Changing a nanobody against an EFTu-like domain protein

The target was the translation elongation factor EFTu-like domain-containing protein from Candidatus Curtissbacteria.

Target sequence: MITNQKVGTVTHYYDKIQVAVVKLTKGDLKIGDKVEFLDKSGSPFTQTVSSMQIEHANIDIAKSGDEFGLKTEKPVKTNSPITKVA

Starting nanobody, numbered sequentially along the chain: QVQLVESGGGLVQAGGSLRLSCAASGSIFSIFFIGWYRQAPGKERELVAAILWAGDSTYYADSVKGRFTISRDNAKNTVYLQMNSLKPEDTAVYYCAAYSLRYKKEYWGQGTQVTVSS

A model of the two together, with the target as the first chain:
């Protein structure tokens, strides 16, 4: 049974505003989805996707190929995976 | 591709207020967020406040919380920093900077001097 799926990579992190730049490489991601990140120490944590932006606009759905900003609840390790949680 | 022009700096007495403006032009649809930085003589440049272009998320350095407010007027493509209860320690050159996700670049304004006298 597959319960979690890597959907992309955190390519950059803005610590002060707690926004991850995510390159989505598989599937989609919607507001309300649960995702798993690695924090700065490499430990996993889960959060709900509450805010995503591409360029100057909010988005409700990110699709494979998109590079977008995602608001995080904790600092996230750069060059780490983002995993969609079932 | 993005151009930023700061204004509103000057000399003010301690306890006073100033409002800085950062007018954006060019490829403004590529702007992801804008931040205000400051650099005092002999110190490293530090982020003072930031705002996402599309959302309401803001950041404030601990040293300015409760005194400074960042805001934006998207109709004018301008971000503001309202600085209240100014202290001599707020004396610095203030820069606005924008990050463009599309171009993967930071763009910087020329800076505006803020001097707070005791």
């Amino acid at each position: 049974m597959i319960t979690n799926q890597k959907v992309g990579t955190v390519t950059h992190y803005y610590d002060k505003i707690q926004v991850a730049v995510v390159k989505l490489t598989k599937g989609d991601l919607k507001i309300g989805d649960k995702v798993e990140f690695l924090d700065k120490s490499g430990s996993p944590f889960t959060q709900t996707v509450s805010s995503m932006q591409i360029e100057h606009a909010n988005i409700d759905i990110a699709k494979s190929g998109d590079e977008f900003g995602l608001k995080t609840e904790k600092p996230v390790k750069t060059n780490s995976p983002i995993t969609k949680v079932a | 591709q993005v151009q930023l022009v700061e204004s509103g700096g000057g000399l003010v007495q301690a306890g006073g207020s100033l409002r800085l403006s950062c007018a954006a032009s060019g490829s403004i649809f590529s702007i992801f967020f804008i931040g205000w930085y400051r650099q005092a003589p002999g110190k490293e440049r530090e982020l003072v406040a930031a705002i996402l272009w599309a959302g309401d998320s803001t950041y404030y350095a601990d040293s300015v919380k409760g005194r400074f407010t960042i805001s934006r007027d998207n109709a004018k493509n301008t971000v503001y920093l309202q600085m209240n209860s100014l202290k001599p320690e707020d004396t610095a050159v203030y820069y606005c900077a924008a990050y463009s996700l599309r171009y993967k670049k930071e763009y910087w304004g020329q800076g505006t001097q803020v001097t707070v006298s005791s």

All structures and all shifts in binding described here were predicted by computation, and none was checked by experiment.

The first trial changed Phe29 to Ser in CDR1 and Trp53 to Arg in CDR2, and the pair ranked lower than the starting design. Both aromatic rings had rested against the target's His56, to which Phe29 also made a backbone hydrogen bond. The variant could not be placed reliably on the target, so the starting design remained the template, the best design so far.

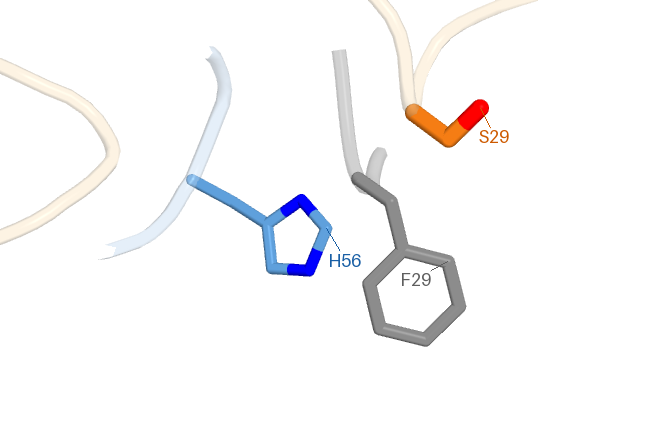
Phe29 to Ser beside the target's His56, with the old side chain in gray, the new one in orange and target residues in blue. Only one of the repeated predictions is pictured each time, with dashes for its possible hydrogen bonds; the description keeps to bonds found in a majority of the models.

Trp53 to Arg alone was also predicted to bind worse. It removed a broad ring from the target's His56, and again no dependable complex emerged. In this template, the change was a setback even with Phe29 intact.

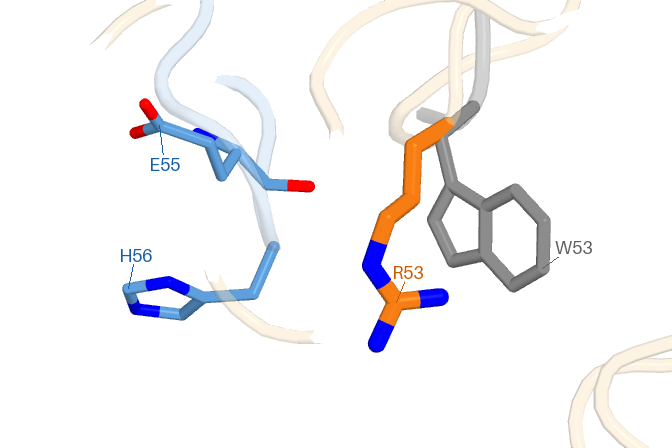
Trp53 to Arg, with the target's Glu55 and His56.

Changing Phe32 to Tyr in CDR1 was predicted to impair binding. The phenylalanine had lain against Val19, Gln53 and Gly69 on the target's strands. The variant's position was uncertain, but a plausible reading is that this patch had no room or partner for an added hydroxyl.

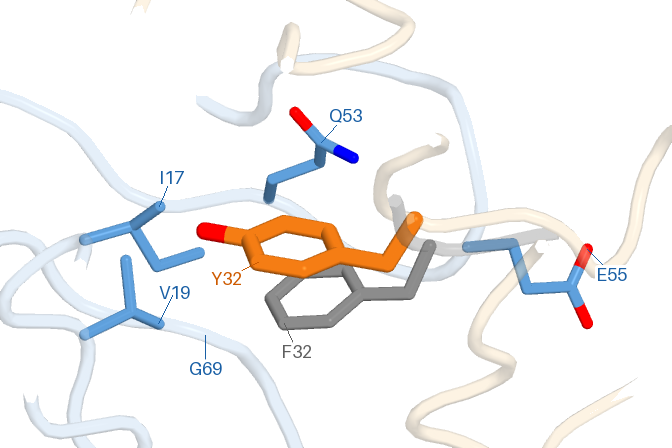
Phe32 to Tyr, with the target's Ile17, Val19, Gln53, Glu55 and Gly69.

With Ser30 changed to Arg in CDR1, the design ranked about the same. Both side chains only grazed the target's Glu55, so the positive charge found no salt bridge. Contacts appeared elsewhere, including a backbone hydrogen bond from the binder's Leu101 to Glu55, but the template stayed as it was.

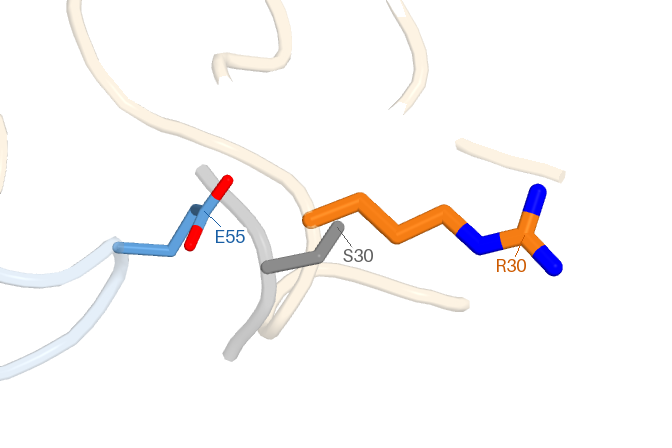
Ser30 to Arg near the target's Glu55.

Next, Tyr99 in CDR3 became Asp, and predicted affinity rose. The tyrosine had simply leaned on the target's Tyr14, whereas the aspartate kept that contact and added a hydrogen bond. A short carboxylate is a good hydrogen bond acceptor, which may explain the gain. The binder's Leu52 also reached the target's Ile17. Asp99 was carried forward.

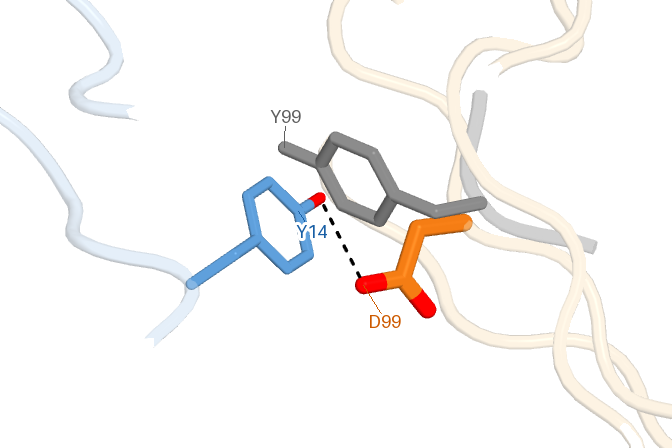
Tyr99 to Asp beside the target's Tyr14.

Leu101 to Trp, also in CDR3, ranked lower than the new template. The indole kept the leucine's contact with the target's Val21 and extended to Glu67, and the binder's Phe29 gained a backbone hydrogen bond to His56. However, the binder lost Arg102's backbone hydrogen bond to Glu55 and Lys104's salt bridge with Glu67. In this setting, the larger ring seemed to disturb its neighbors without enough in return.

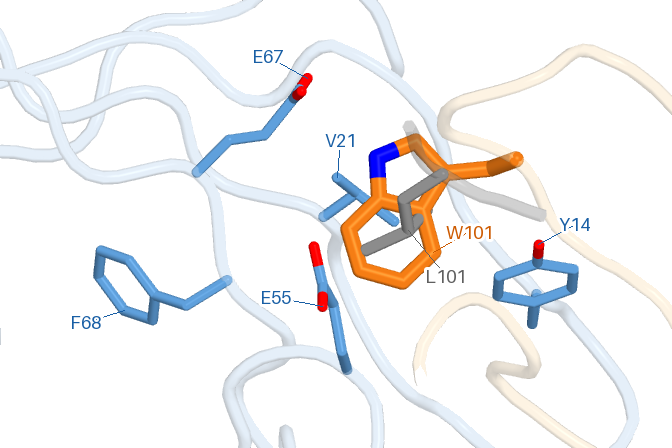
Leu101 to Trp, with the target's Tyr14, Val21, Glu55, Glu67 and Phe68.

Tyr59 to His in CDR2, together with Arg102 to Lys in CDR3, was predicted to bind far worse. Tyr59 had lain against the target's Lys16, and Arg102 had made its backbone hydrogen bond to Glu55. Although one change kept a ring and the other a positive charge, no trustworthy complex was found, and the cost could not be assigned to either.

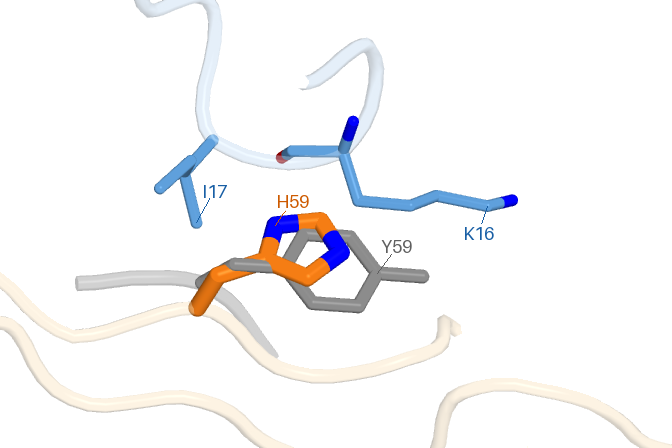
Tyr59 to His, with the target's Lys16 and Ile17.

When Thr58 to Lys in CDR2 was combined with Leu101 to Trp, predicted affinity fell. The threonine had brushed the target's Ile17, while the lysine made no lasting contact. Trp101 met Glu67 instead of Val21. The binder's Arg102 traded its backbone hydrogen bond to Glu55 for a salt bridge, but Lys104 lost its bridge to Glu67 and Phe32 lost touch with Gln53.

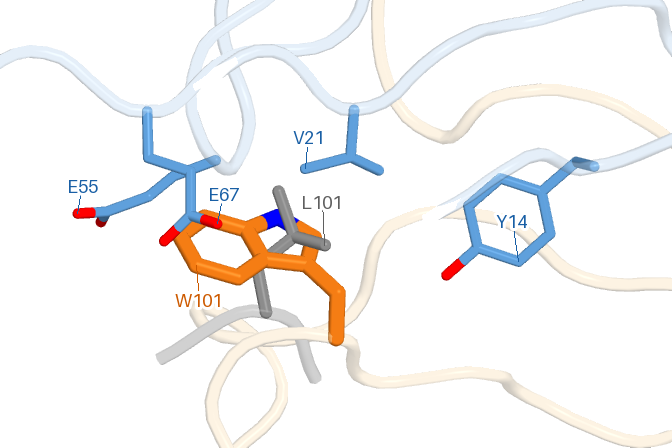
Leu101 to Trp, with the target's Tyr14, Val21, Glu55 and Glu67.

Phe32 to Leu ranked far lower. In this template the ring spanned the target's Tyr14, Val19, Gln53, Glu55 and Gly69, and with leucine the binder had no well-defined position. Taken with the tyrosine result, this suggested that the patch needed a flat, nonpolar ring, and that hydrophobicity alone was not enough.

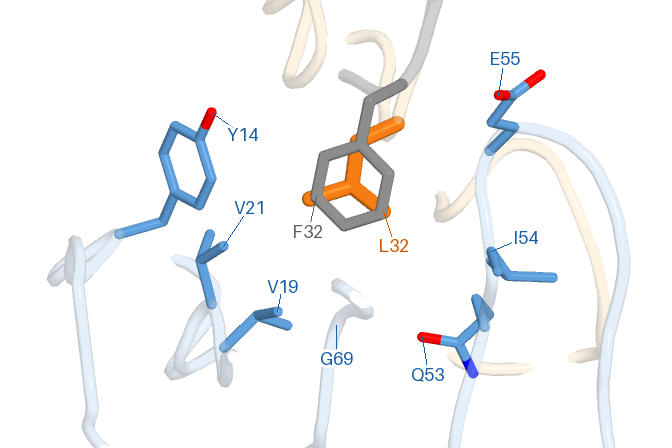
Phe32 to Leu, with the target's Tyr14, Val19, Val21, Gln53, Ile54, Glu55 and Gly69.

Replacing Asp99 with Ser was predicted to impair binding. Serine still touched the target's Tyr14 but made no hydrogen bond to it, and the binder's Trp53 came away from His56. This supported the idea that aspartate offered more than small size, probably the reach and accepting ability of its carboxylate.

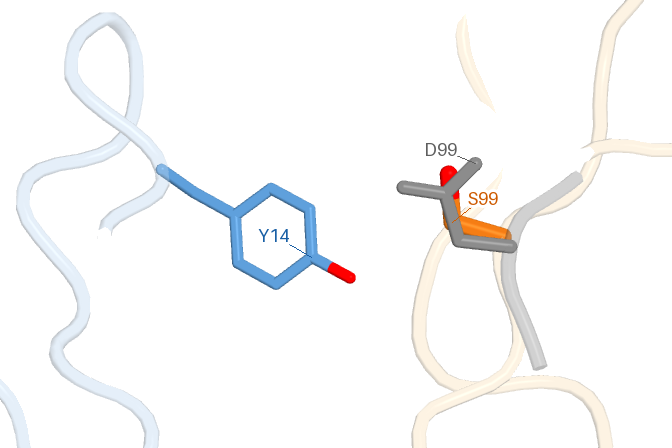
Asp99 to Ser beside the target's Tyr14.

Gly55 to Leu in CDR2 ranked lower. Glycine had only skimmed the target's Gln53 and Asn58, whereas leucine settled against Ser51, Met52, Gln53 and Asn58. Binder residues 32, 54 and 55 gained backbone hydrogen bonds to Gln53, and Phe29 gained one to His56, while Arg102 lost its bond to Glu55. The richer contacts did not explain the outcome; the loop may have depended on glycine's backbone freedom.

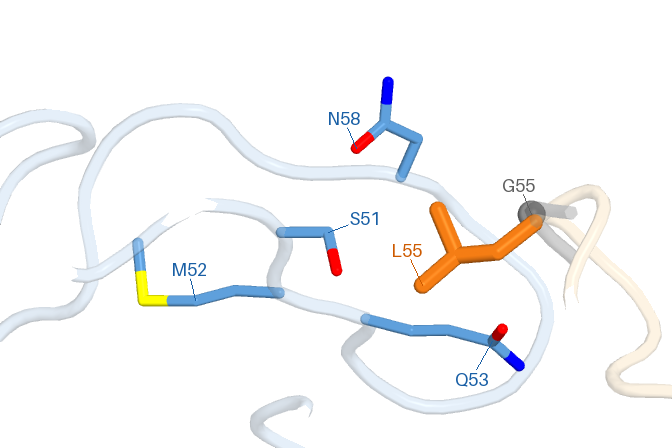
Gly55 to Leu, with the target's Ser51, Met52, Gln53 and Asn58.

Asp99 to Gly and Arg102 to Tyr were tried together, and predicted affinity fell sharply. The template had hydrogen bonds from these positions to the target's Tyr14 and Glu55, and the variant gave no reliable binding arrangement. Losing the carboxylate, losing the positive charge or loosening CDR3 could each have contributed.

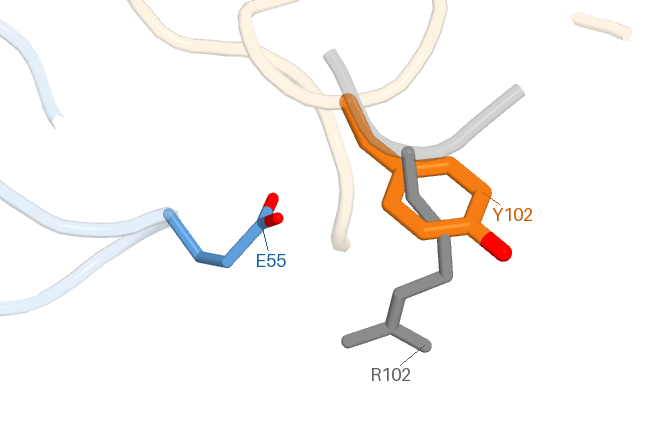
Arg102 to Tyr near the target's Glu55.

Trp53 to Arg was then tried on the template carrying Asp99, and it was predicted to improve binding. The contacts offered little explanation: tryptophan had rested on the target's His56, arginine only brushed Glu55 and His56, and the binder's Phe29 lost its contact with His56. Asp99 was the only difference from the earlier trial of this change alone, so its predicted effect depended on the rest of the binder. Arg53 joined the template.

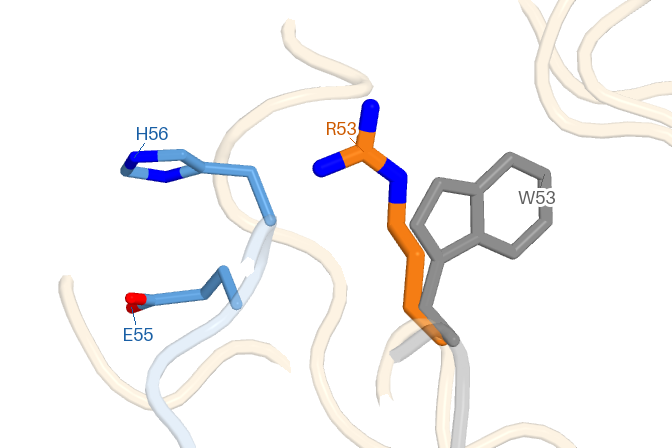
Trp53 to Arg in the Asp99 background, with the target's Glu55 and His56.

Arg53 to His with Arg102 to Phe ranked far lower. Both arginines had made only light contact with the target. His53 now lay against the target's His56, as did the binder's Phe29, and Phe102 made a backbone hydrogen bond to Glu55, while Leu52 lost Val19. Removing positive charge near the acidic Glu55 may have outweighed the gains, though neither change was isolated.

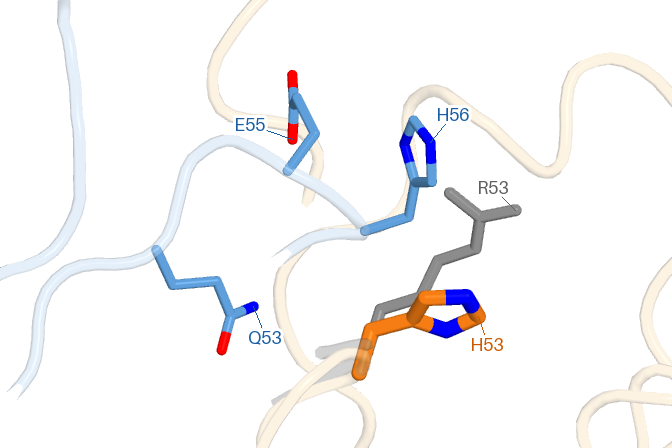
Arg53 to His, with the target's Gln53, Glu55 and His56.

The CDR2 pair Ala54 to Gly and Thr58 to Ala was predicted to bind far worse. Ala54 had sat against the target's His56 and Ala57, Thr58 had grazed Ile17, and the variant could not be positioned with any certainty. Trimming both side chains, and putting another glycine beside Gly55, may have left the loop too flexible.

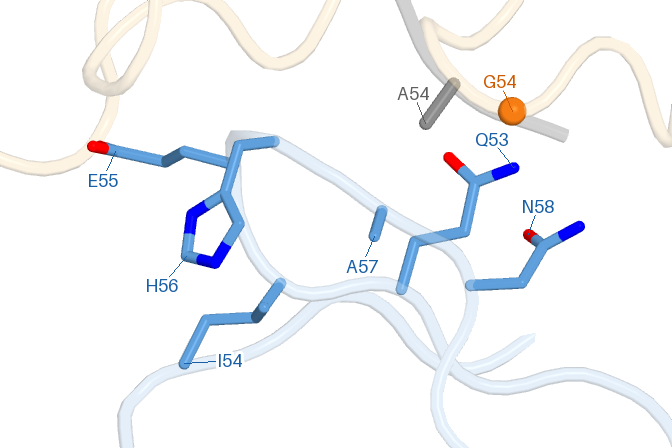
Ala54 to Gly, with the target's stretch from Gln53 to Asn58.

With Ser30 changed to Glu and Gly55 to Asp, predicted affinity fell. Glu30, like serine, hardly met the target's Glu55. Asp55 moved closer to Asn58 than glycine had and formed a salt bridge with the target's Lys71. The binder's Ser57 also hydrogen bonded to Lys71 and Arg102 bridged to Glu55, while Leu52 lost Val19. Possible costs were repulsion near Glu55 or, as with leucine, the loss of the glycine.

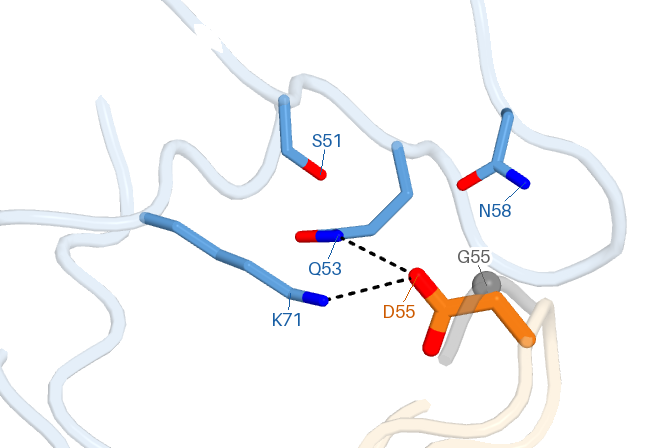
Gly55 to Asp, with the target's Ser51, Gln53, Asn58 and Lys71.

Ile34 to Val in CDR1, combined with Leu101 to Trp, ranked higher. Neither residue at position 34 made a steady contact with the target. Leu101 had touched Val21 and Glu55, whereas Trp101 lay against His12, Val21, Glu67 and Phe68, with a hydrogen bond to Glu67 and a backbone one to Tyr14. The binder's Ser100 gained a hydrogen bond and Arg102 a salt bridge to Glu55, although Phe32 lost Gly69 and Lys104 lost its bridge to Glu67.

The indole seemed better seated than in its earlier trials. Val34 may have helped indirectly, but this template also carried Arg53, so no single change could take the credit. Both Val34 and Trp101 were kept.

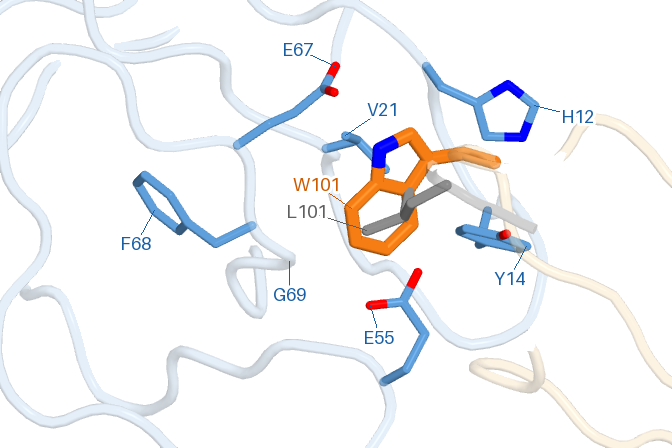
Leu101 to Trp, with the target's His12, Tyr14, Val21, Glu55, Glu67, Phe68 and Gly69.

Thr58 to Ile left predicted affinity essentially unchanged. Both side chains made only glancing contact with the target's Ile17, so the extra hydrophobic surface apparently went unused. The template kept threonine.

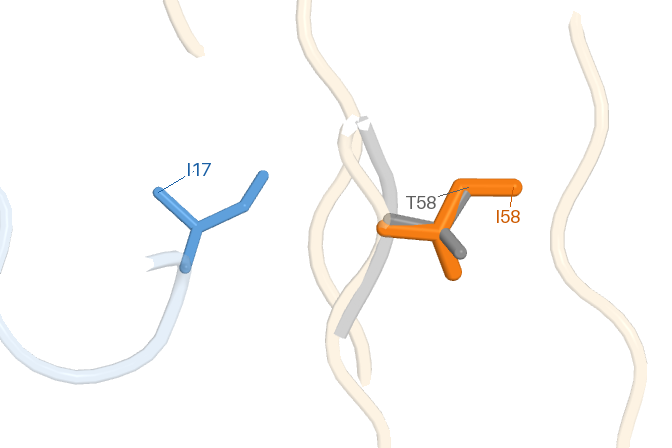
Thr58 to Ile near the target's Ile17.

The best design overall carried Ile34 to Val, Trp53 to Arg, Tyr99 to Asp and Leu101 to Trp. It ranked far higher than the start, and its interface was predicted with confidence.

Final nanobody: QVQLVESGGGLVQAGGSLRLSCAASGSIFSIFFVGWYRQAPGKERELVAAILRAGDSTYYADSVKGRFTISRDNAKNTVYLQMNSLKPEDTAVYYCAADSWRYKKEYWGQGTQVTVSS

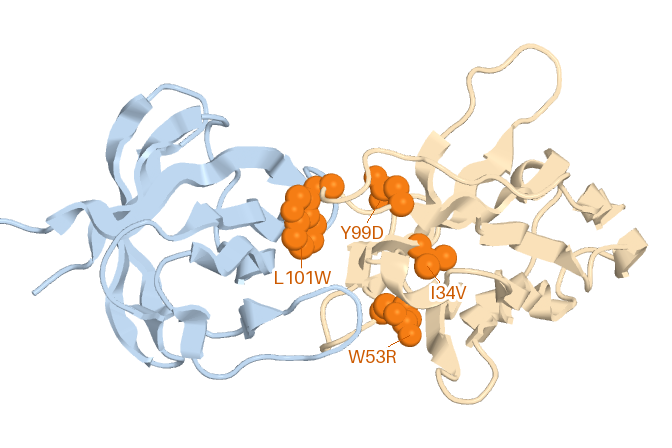
The final complex, with the target in pale blue, the binder in pale orange and side chains that differ from the start as orange spheres.

For this target, the predictions favored a nonpolar aromatic ring at binder position 32, covering the target's Tyr14, Val19 and Gln53 to Glu55. In CDR3 they favored a short acidic residue at 99 beside Tyr14, although its hydrogen bond was absent from the final model. They also favored Ser100 and Arg102 engaging Glu55, and an indole at 101 across His12, Val21, Glu67 and Phe68. That tryptophan ranked higher only alongside Val34 and Arg53, and Arg53 only with Asp99 present.

Around this center, the binder's Phe29 and Arg53 met the target's His56, Ala54 met Ala57, and Gly55 made a backbone hydrogen bond to Asn58. The binder's Phe33, Leu47, Leu52, Ser57 and Tyr59 covered the Lys16 and Ile17 loop, though none was varied alone.

The predictions argued against tyrosine or leucine at 32, serine at 99, and replacing Gly55, even when that added contacts. Every variant lacking Arg102 ranked far lower, though each carried a second change. Positions 30 and 58 offered no predicted gain.